Editing a minibinder against a DUF721 domain-containing protein

The target, a DUF721 domain-containing protein from Bacteroidota: MYKKKNPHPASIRKSEATPLGQVINEMFDAYHLNRKVDQTQVVNLWPKIMGKAIASRTKGVFMKDSKLFVTVESSALKQELHMSKERIIYLFREELGKEVVKEIVLL

The starting design, a 76-residue minibinder: SDEEKKKAAAKLAIKILQLKIMAEDGEIKNEELKKKIKEFLEEIKHVEAEEELIEEVIEEAEELIKEVEEEEEESQ

Structure prediction before any mutation:
């Protein structure tokens, strides 16, 4: 069986020896990949949803879990975005067809 | 539908914010800015959204174009 891979450290070996355990691991791997793809799509959509004027004043955007962290240049823009958080989350949901962003954190 | 109205309202709120930032920073010429504001006001006529939001956004856009026109007169 020379196709067998070296396992990761012991903390991740659950049910590798059974057909059911293999299916469960494959589902977890697919789930994690889909989350990363969704998070990347959100970050790439920021300029499209918010427009050039806001995007050019955005220092950084990243996802962690279901939270979108946004750093902006000025406190005035930060307050305007804060007042629009629910509308922004709604637009991401409409553009993606599913709820990926549940909360916006303004840094 | 209600979902379409919510989507339209969200887009209008973000659009007026974009215009306000463009005006504040002077990134574009006043002629181009006024054109964008007038185009936005025309776009609103075809948008079905909450009446209160529509009125609020129109007032903000009209105030913004008035401010741009006043700056032009001072520069004369």
């Amino acid at each position: 069986m020379y196709k067998k891979k070296n396992p990761h450290p012991a903390s991740i070996r659950k049910s590798e020896a059974t057909p059911l355990g293999q299916v469960i691991n494959e589902m977890f791997d697919a789930y994690h990949l889909n989350r990363k793809v969704d998070q990347t799509q959100v970050v790439n959509l920021w300029p499209k949803i918010m427009g050039k004027a806001i995007a050019s004043r955005t220092k950084g955007v990243f996802m962690k879990d279901s939270k979108l962290f946004v750093t902006v240049e000025s406190s005035a823009l930060k307050q305007e975005l804060h007042m629009s958080k629910e509308r922004i989350i709604y637009l991401f949901r409409e553009e993606l067809g599913k709820e990926v962003v549940k909360e916006i954190v303004l840094l | 539908s209600d979902e379409e109205k919510k989507k339209a309202a969200a887009k209008l709120a973000i659009k007026i914010l974009q215009l306000k930032i463009m005006a504040e920073d002077g990134e574009i010429k006043n002629e181009e800015l006024k054109k964008k504001i007038k185009e936005f006001l025309e776009e609103i006529k075809h948008v079905e959204a909450e009446e209160e939001l529509i009125e609020e956004v129109i007032e903000e856009a009209e105030e913004l174009i008035k401010e741009v026109e006043e700056e032009e007169e001072e520069s004369q």

The site is mostly helical, combining hydrophobic target residues such as M50, I54, Y90 and L91 with charged ones such as K52, R57, E80, R87 and E94. The binder lays its first helix across it. Binder E3, K6 and K7 meet target Y90, binder A10 through Q18 cover the middle, and binder D25 reaches target R57. All structures and binding changes here are computed, and none is confirmed by measurement. Edits are always to the binder, and each mutant is made from the running best and compared with it.

Is binding impaired by K6W? Prediction: yes, impaired. The lysine in helix 1 rests against target Y90, but with tryptophan the binder has no reliable placement. A bulky, rigid ring may fit poorly beside that tyrosine. The starting design remains the running best.

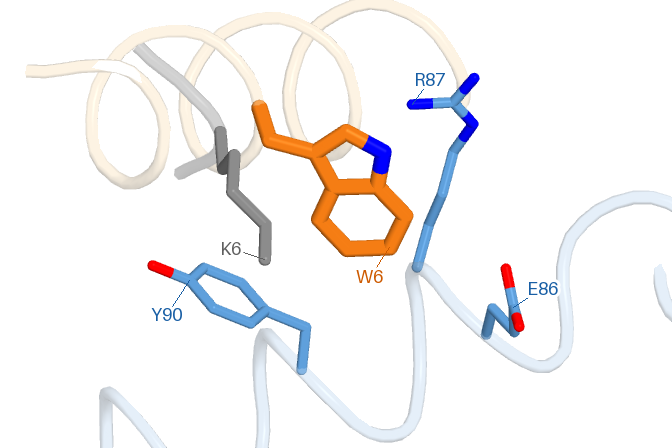
K6W near target E86, R87 and Y90, with the old side chain gray, the new one orange and target residues blue. These views use one predicted model apiece and draw its polar contacts as dashes; the description keeps to bonds found in a majority of the models.

Gain, loss or no change from E31P? Prediction: gain. Neither residue at this helix 2 position keeps contact with the target, and the salt bridge from binder K20 to target E80 disappears, so contacts do not explain the result. Proline may steady the start of the helix. E31P is carried forward.

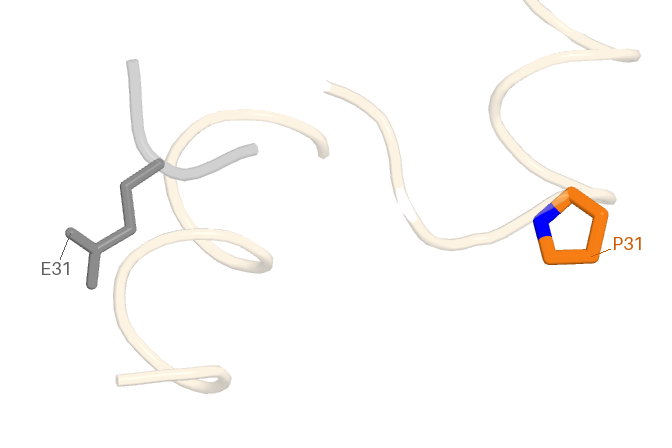
E31P, with the old binder laid onto the new pose and no target residue close enough to draw.

Say we engineered K7L into the binder. Gain, loss, or no real change in binding? Prediction: a large loss. The lysine lies along target Y90 and E94, and leucine leaves the pose uncertain. Lysine probably suits this spot by offering a hydrocarbon stem to the ring and a positive tip near the acid. It stays.

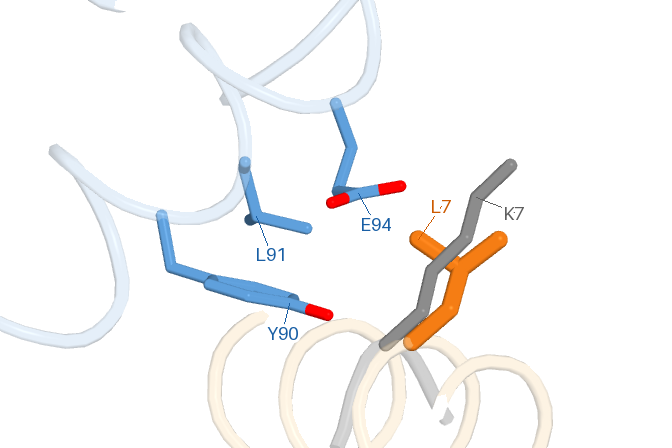
K7L with target Y90, L91 and E94.

Is binding impaired by A13D/L17V/Q18M/E27R? Prediction: no, it is about preserved. D13 adds a hydrogen bond to target S84, and V17 keeps leucine's contacts with target I54 and E80. M18 gives up the hydrogen bond to the target's M50 backbone but spreads onto G51 and A53. In the binder's loop, R27 trades a salt bridge with target R57 for one with E73, while sitting near R57's like charge. These changes may cancel, and none is kept.

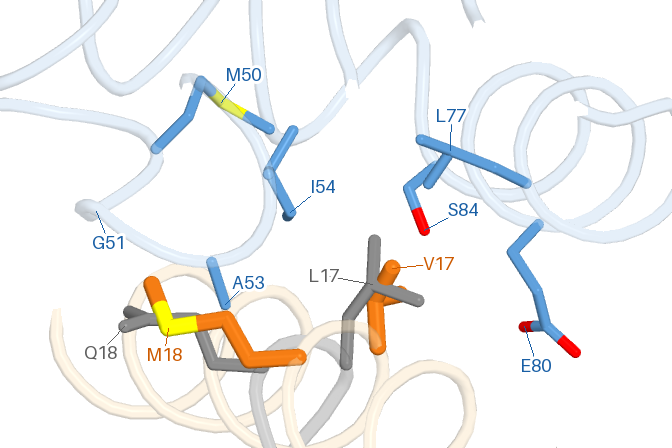
Q18M and L17V with target M50, G51, A53, I54, L77, E80 and S84.

Gain, loss or no change from E69K? Prediction: loss. The glutamate in helix 3 grazes target K52, whereas lysine holds no lasting contact. Repulsion between the lysines is a plausible cause, and E69 stays.

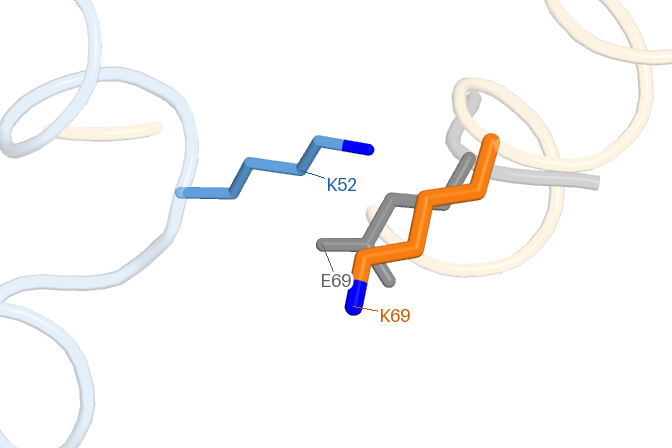
E69K with target K52.

Say we built in K6V/K7W/A10P/L17N. What happens to binding? Prediction: a large loss. The original residues cover target Y90, E94, R87, L91, I54 and E80, and the mutant cannot be placed with confidence. Proline may disrupt helix 1, and asparagine is a polar partner for target I54, but the blame cannot be apportioned. The running best stands.

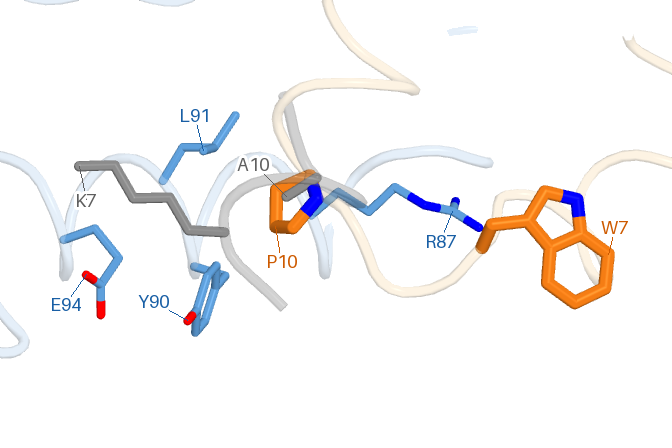
A10P and K7W, laid onto the earlier design's pose, with target R87, Y90, L91 and E94.

Is binding impaired by A10H/K11P/D25E/E27Q? Prediction: yes, severely, and no dependable pose emerges. Histidine adds bulk where alanine meets target R87 and L91, and proline replaces a mid-helix lysine that skims L91. Both acids that pair with target R57 also change. Helix distortion is one possible cause, and the edits are dropped.

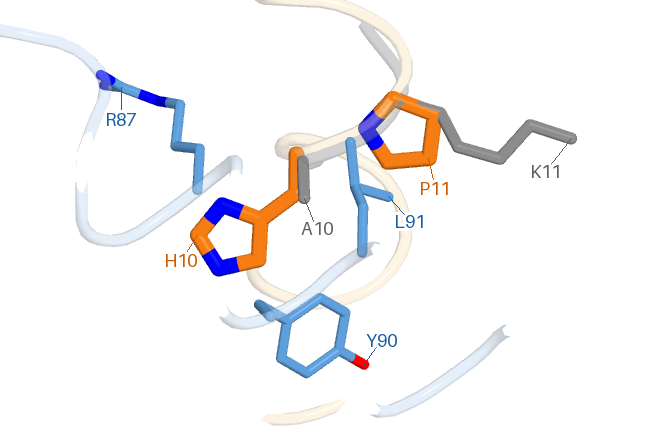
A10H and K11P with target R87, Y90 and L91.

Gain, loss or no change from K6Y/A10Y/K20L/M22Y? Prediction: a large loss, with the binding mode unresolved. Tyrosines replace the residues facing target Y90, R87, L91 and A53, and leucine removes a positive charge near target E80. Crowding would fit the K6W result, though no edit is isolated here. Nothing is kept.

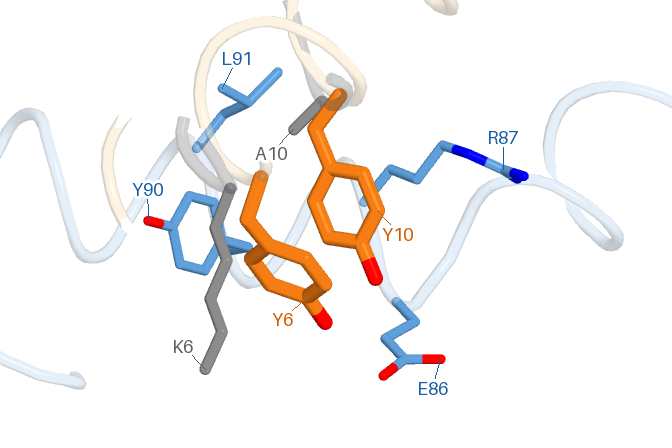
A10Y and K6Y with target E86, R87, Y90 and L91.

Say we introduced E3R/A10N/E24R/E27D. Gain, loss, or no real change? Prediction: gain. R3 keeps the backbone hydrogen bond with target Y90 and adds a salt bridge to E94. N10 retains alanine's contacts, reaches target Y90 and hydrogen-bonds to R87. R24 brushes target A76 and E80, D27 preserves the bridge to R57, and binder E69 settles against target K52. The new polar pairings plausibly help, but credit belongs to the set, which becomes the running best.

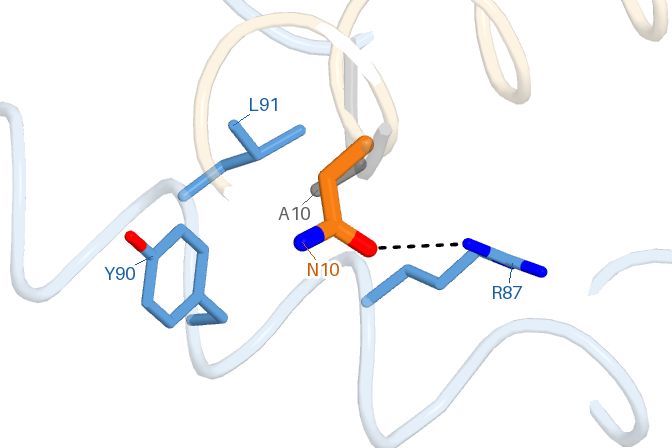
A10N with target R87, Y90 and L91.

Is binding impaired by K6E/I58L/E72M/S75A? Prediction: not at all; it is greatly enhanced. E6 leans on target Y90 as lysine did, and the helix 3 edits sit clear of the target before and after. Binder K7 gains a backbone hydrogen bond with Y90, while binder Q18 loses touch with target G51. Such small shifts hardly explain the size of the effect, so the binder's own fold or charge may matter. All four edits are carried forward.

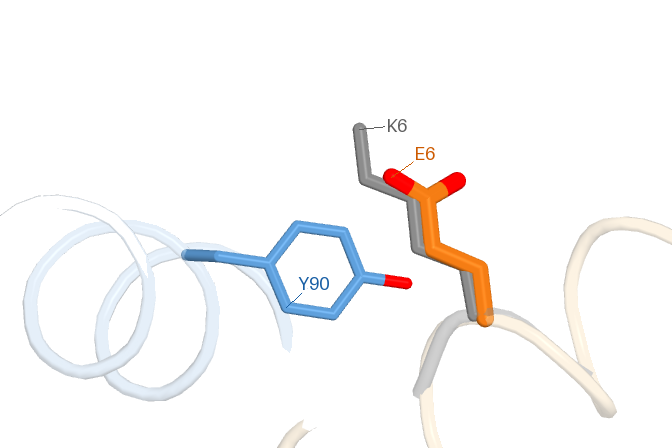
K6E with target Y90.

Gain, loss or no change from E6Q? Prediction: essentially no change. Glutamine lies against target Y90 just as glutamate does, suggesting that this contact needs no negative charge. The running best keeps E6.

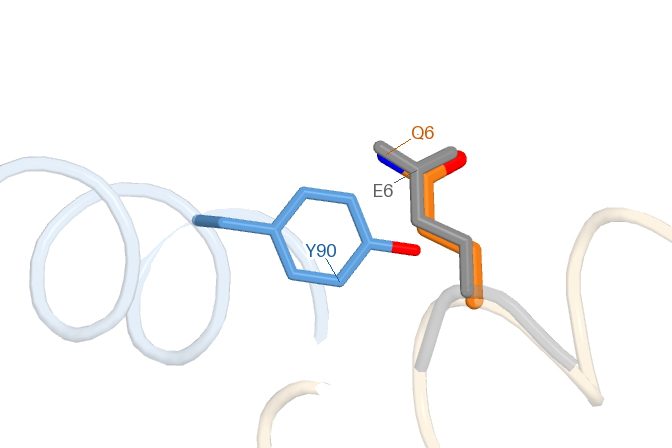
E6Q with target Y90.

Say we engineered R3L/N10K/D25E/E69Q into the binder. How does binding respond? Prediction: a loss. L3 cannot form the salt bridge to target E94. K10 keeps asparagine's neighbors but loses the hydrogen bond to target R87, and brings a like charge beside it. E25 touches target R57 without a salt bridge, Q69 only grazes K52, and binder K7 loses its backbone hydrogen bond. The combined loss of polar pairings is a likely cause, and the mutant is set aside.

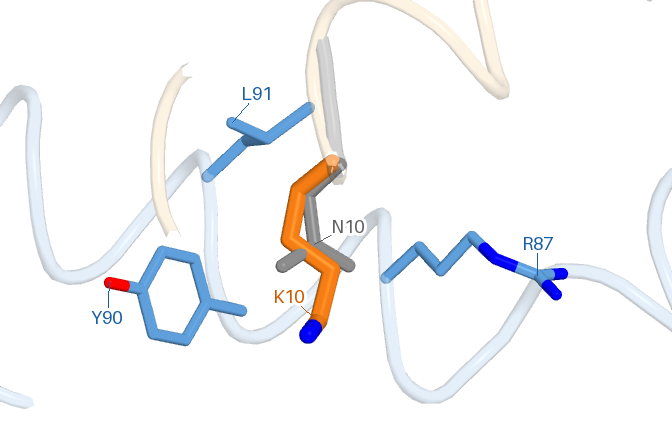
N10K with target R87, Y90 and L91.

Is binding impaired by R3H/I21V/R24E/D25A? Prediction: no, it is roughly preserved. H3 still engages target E94, now by a hydrogen bond. V21 keeps target R57 and swaps I54 for A53, while E24 loses a faint contact with A76. A25 gives up the salt bridge to target R57, which therefore seems dispensable here, perhaps because binder D27 remains. The running best is unchanged.

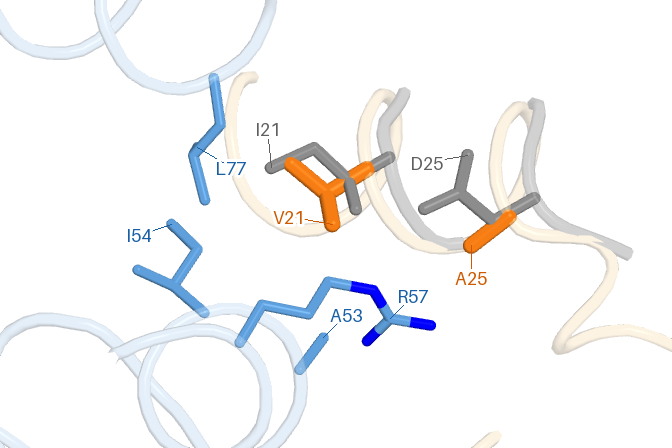
I21V and D25A with target A53, I54, R57 and L77.

Gain, loss or no change from E69A? Prediction: no real change. Alanine gives up the contact with target K52, so that contact seems to contribute little. Read alongside E69K, this suggests that avoiding a positive charge matters more than supplying a negative one. E69 stays.

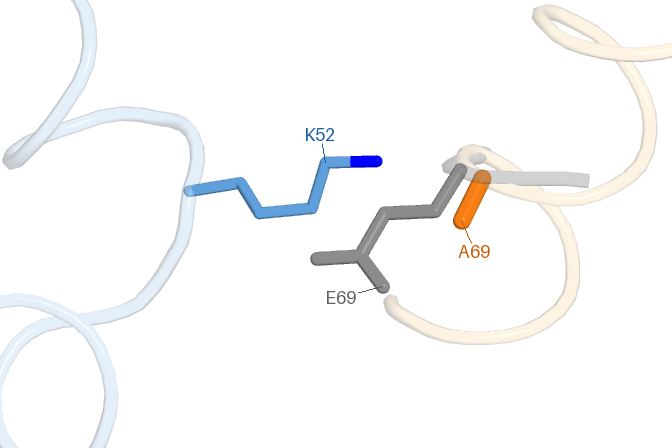
E69A with target K52.

Say we made N10L/K11A/L17A/E69M. Gain, loss, or no real change? Prediction: a large loss, with no trustworthy pose. Leucine cannot make asparagine's hydrogen bond to target R87, and the alanines shorten side chains that reach target L91, I54 and E80. Methionine replaces the acid beside target K52. Thinning the central contacts may be responsible, and none of these edits is kept.

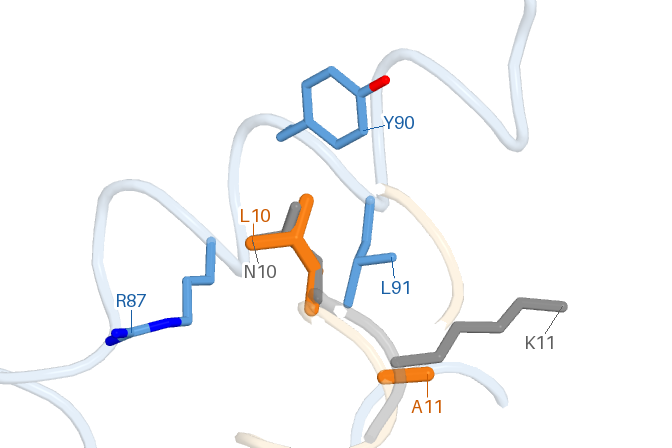
N10L and K11A with target R87, Y90 and L91.

Is binding impaired by K11I/I14V/I21D/E69W? Prediction: yes, badly, and the binder's position becomes uncertain. Valine shortens the side chain on target M50, and aspartate puts a charge where isoleucine meets target I54 and R57. The other edits add hydrophobic groups near target L91 and K52. Weakened hydrophobic packing is a reasonable guess, and the running best stands.

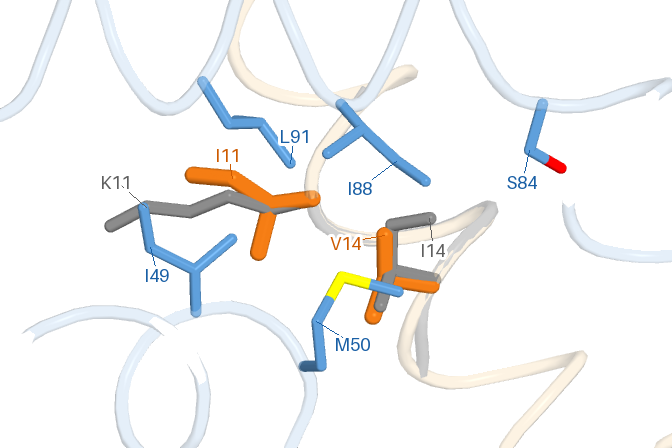
I14V and K11I, laid onto the earlier design's pose, with target I49, M50, S84, I88 and L91.

Gain, loss or no change from K11S/Q18L/D27Q/E69Q? Prediction: a large loss, again without a settled pose. Leucine lacks the amide that bonds to the target's M50 backbone, and the glutamines remove charges facing target R57 and K52. Serine replaces the lysine near target L91. Earlier mutants tolerate other edits at 18, 27 and 69, so the cause may be K11S or the combination. The edits are discarded.

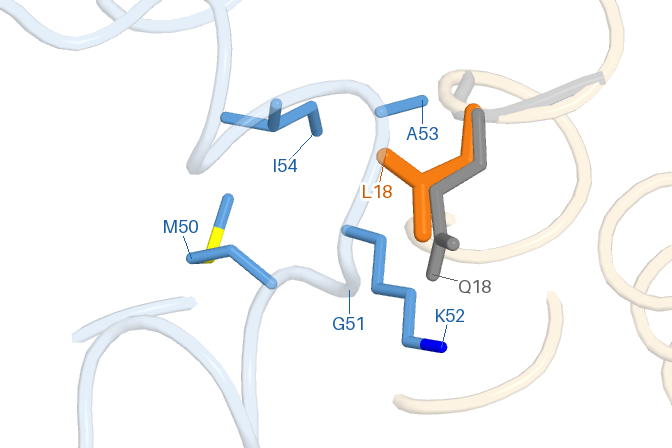
Q18L, laid onto the earlier design's pose, with target M50, G51, K52, A53 and I54.

Say we engineered E6V into the binder. Gain, loss, or no real change in binding? Prediction: no real change. Valine also rests against target Y90, so this position appears to accept modest side chains whether polar or not. E6 is retained.

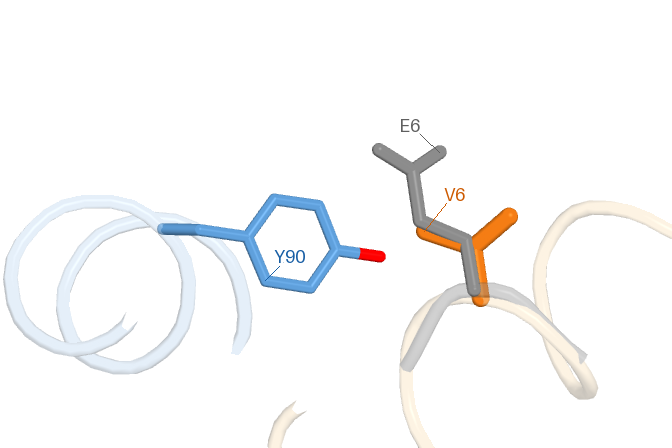
E6V with target Y90.

Is binding impaired by K11V/Q18M/I21W/E69Y? Prediction: yes, greatly. W21 extends isoleucine's reach to target A76, L77 and E80, hydrogen-bonding to the last, and Y69 bonds to the target's K52 backbone. V11 skims target L91 as lysine did. However, M18 loses its hold on target I54 and the hydrogen bond to M50, and binder K7 loses its bond with target Y90. Contacts alone do not explain so large a drop, though the bigger rings may strain the fit. The mutant is not kept.

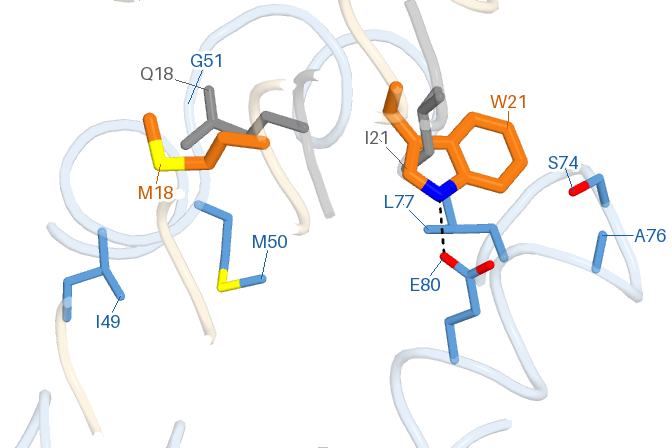
I21W and Q18M with target I49, M50, G51, S74, A76, L77 and E80.

The overall best carries E3R/K6E/A10N/E24R/E27D/E31P/I58L/E72M/S75A. It has a confidently modelled interface and is predicted to bind far better than the start.

Its sequence: SDREKEKAANKLAIKILQLKIMARDGDIKNPELKKKIKEFLEEIKHVEAEEELIEEVLEEAEELIKEVEEEMEEAQ

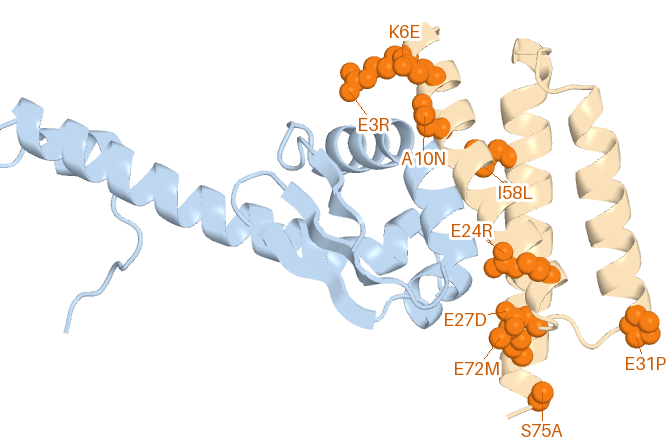
The whole final complex, target pale blue and binder pale orange, with side chains that differ from the start as orange spheres.

For this target, the predictions favor an unbroken first helix carrying most of the interface. At one end, they favor a hydrogen-bond donor at binder position 3 for target E94, a modest side chain at 6 and lysine at 7 against target Y90, and a small residue at 10, with asparagine able to bond to target R87. In the middle, the favored design has aliphatic residues at binder positions 14, 17 and 21 over target M50 and I54, and glutamine at 18 for the M50 backbone. At the far end, it has acids at 25 and 27 for target R57, though each can be lost in some setting. Away from the interface, proline at binder position 31 is favored.

The predictions argue against tryptophan at binder position 6, leucine at 7 and lysine at 69. On evidence from combined edits only, they also discourage proline within helix 1, large side chains at 10, and aspartate or tryptophan at 21. Every mutant that replaces binder K11 is predicted to bind far worse, so it is prudent to keep it, although it makes little contact and is never edited alone.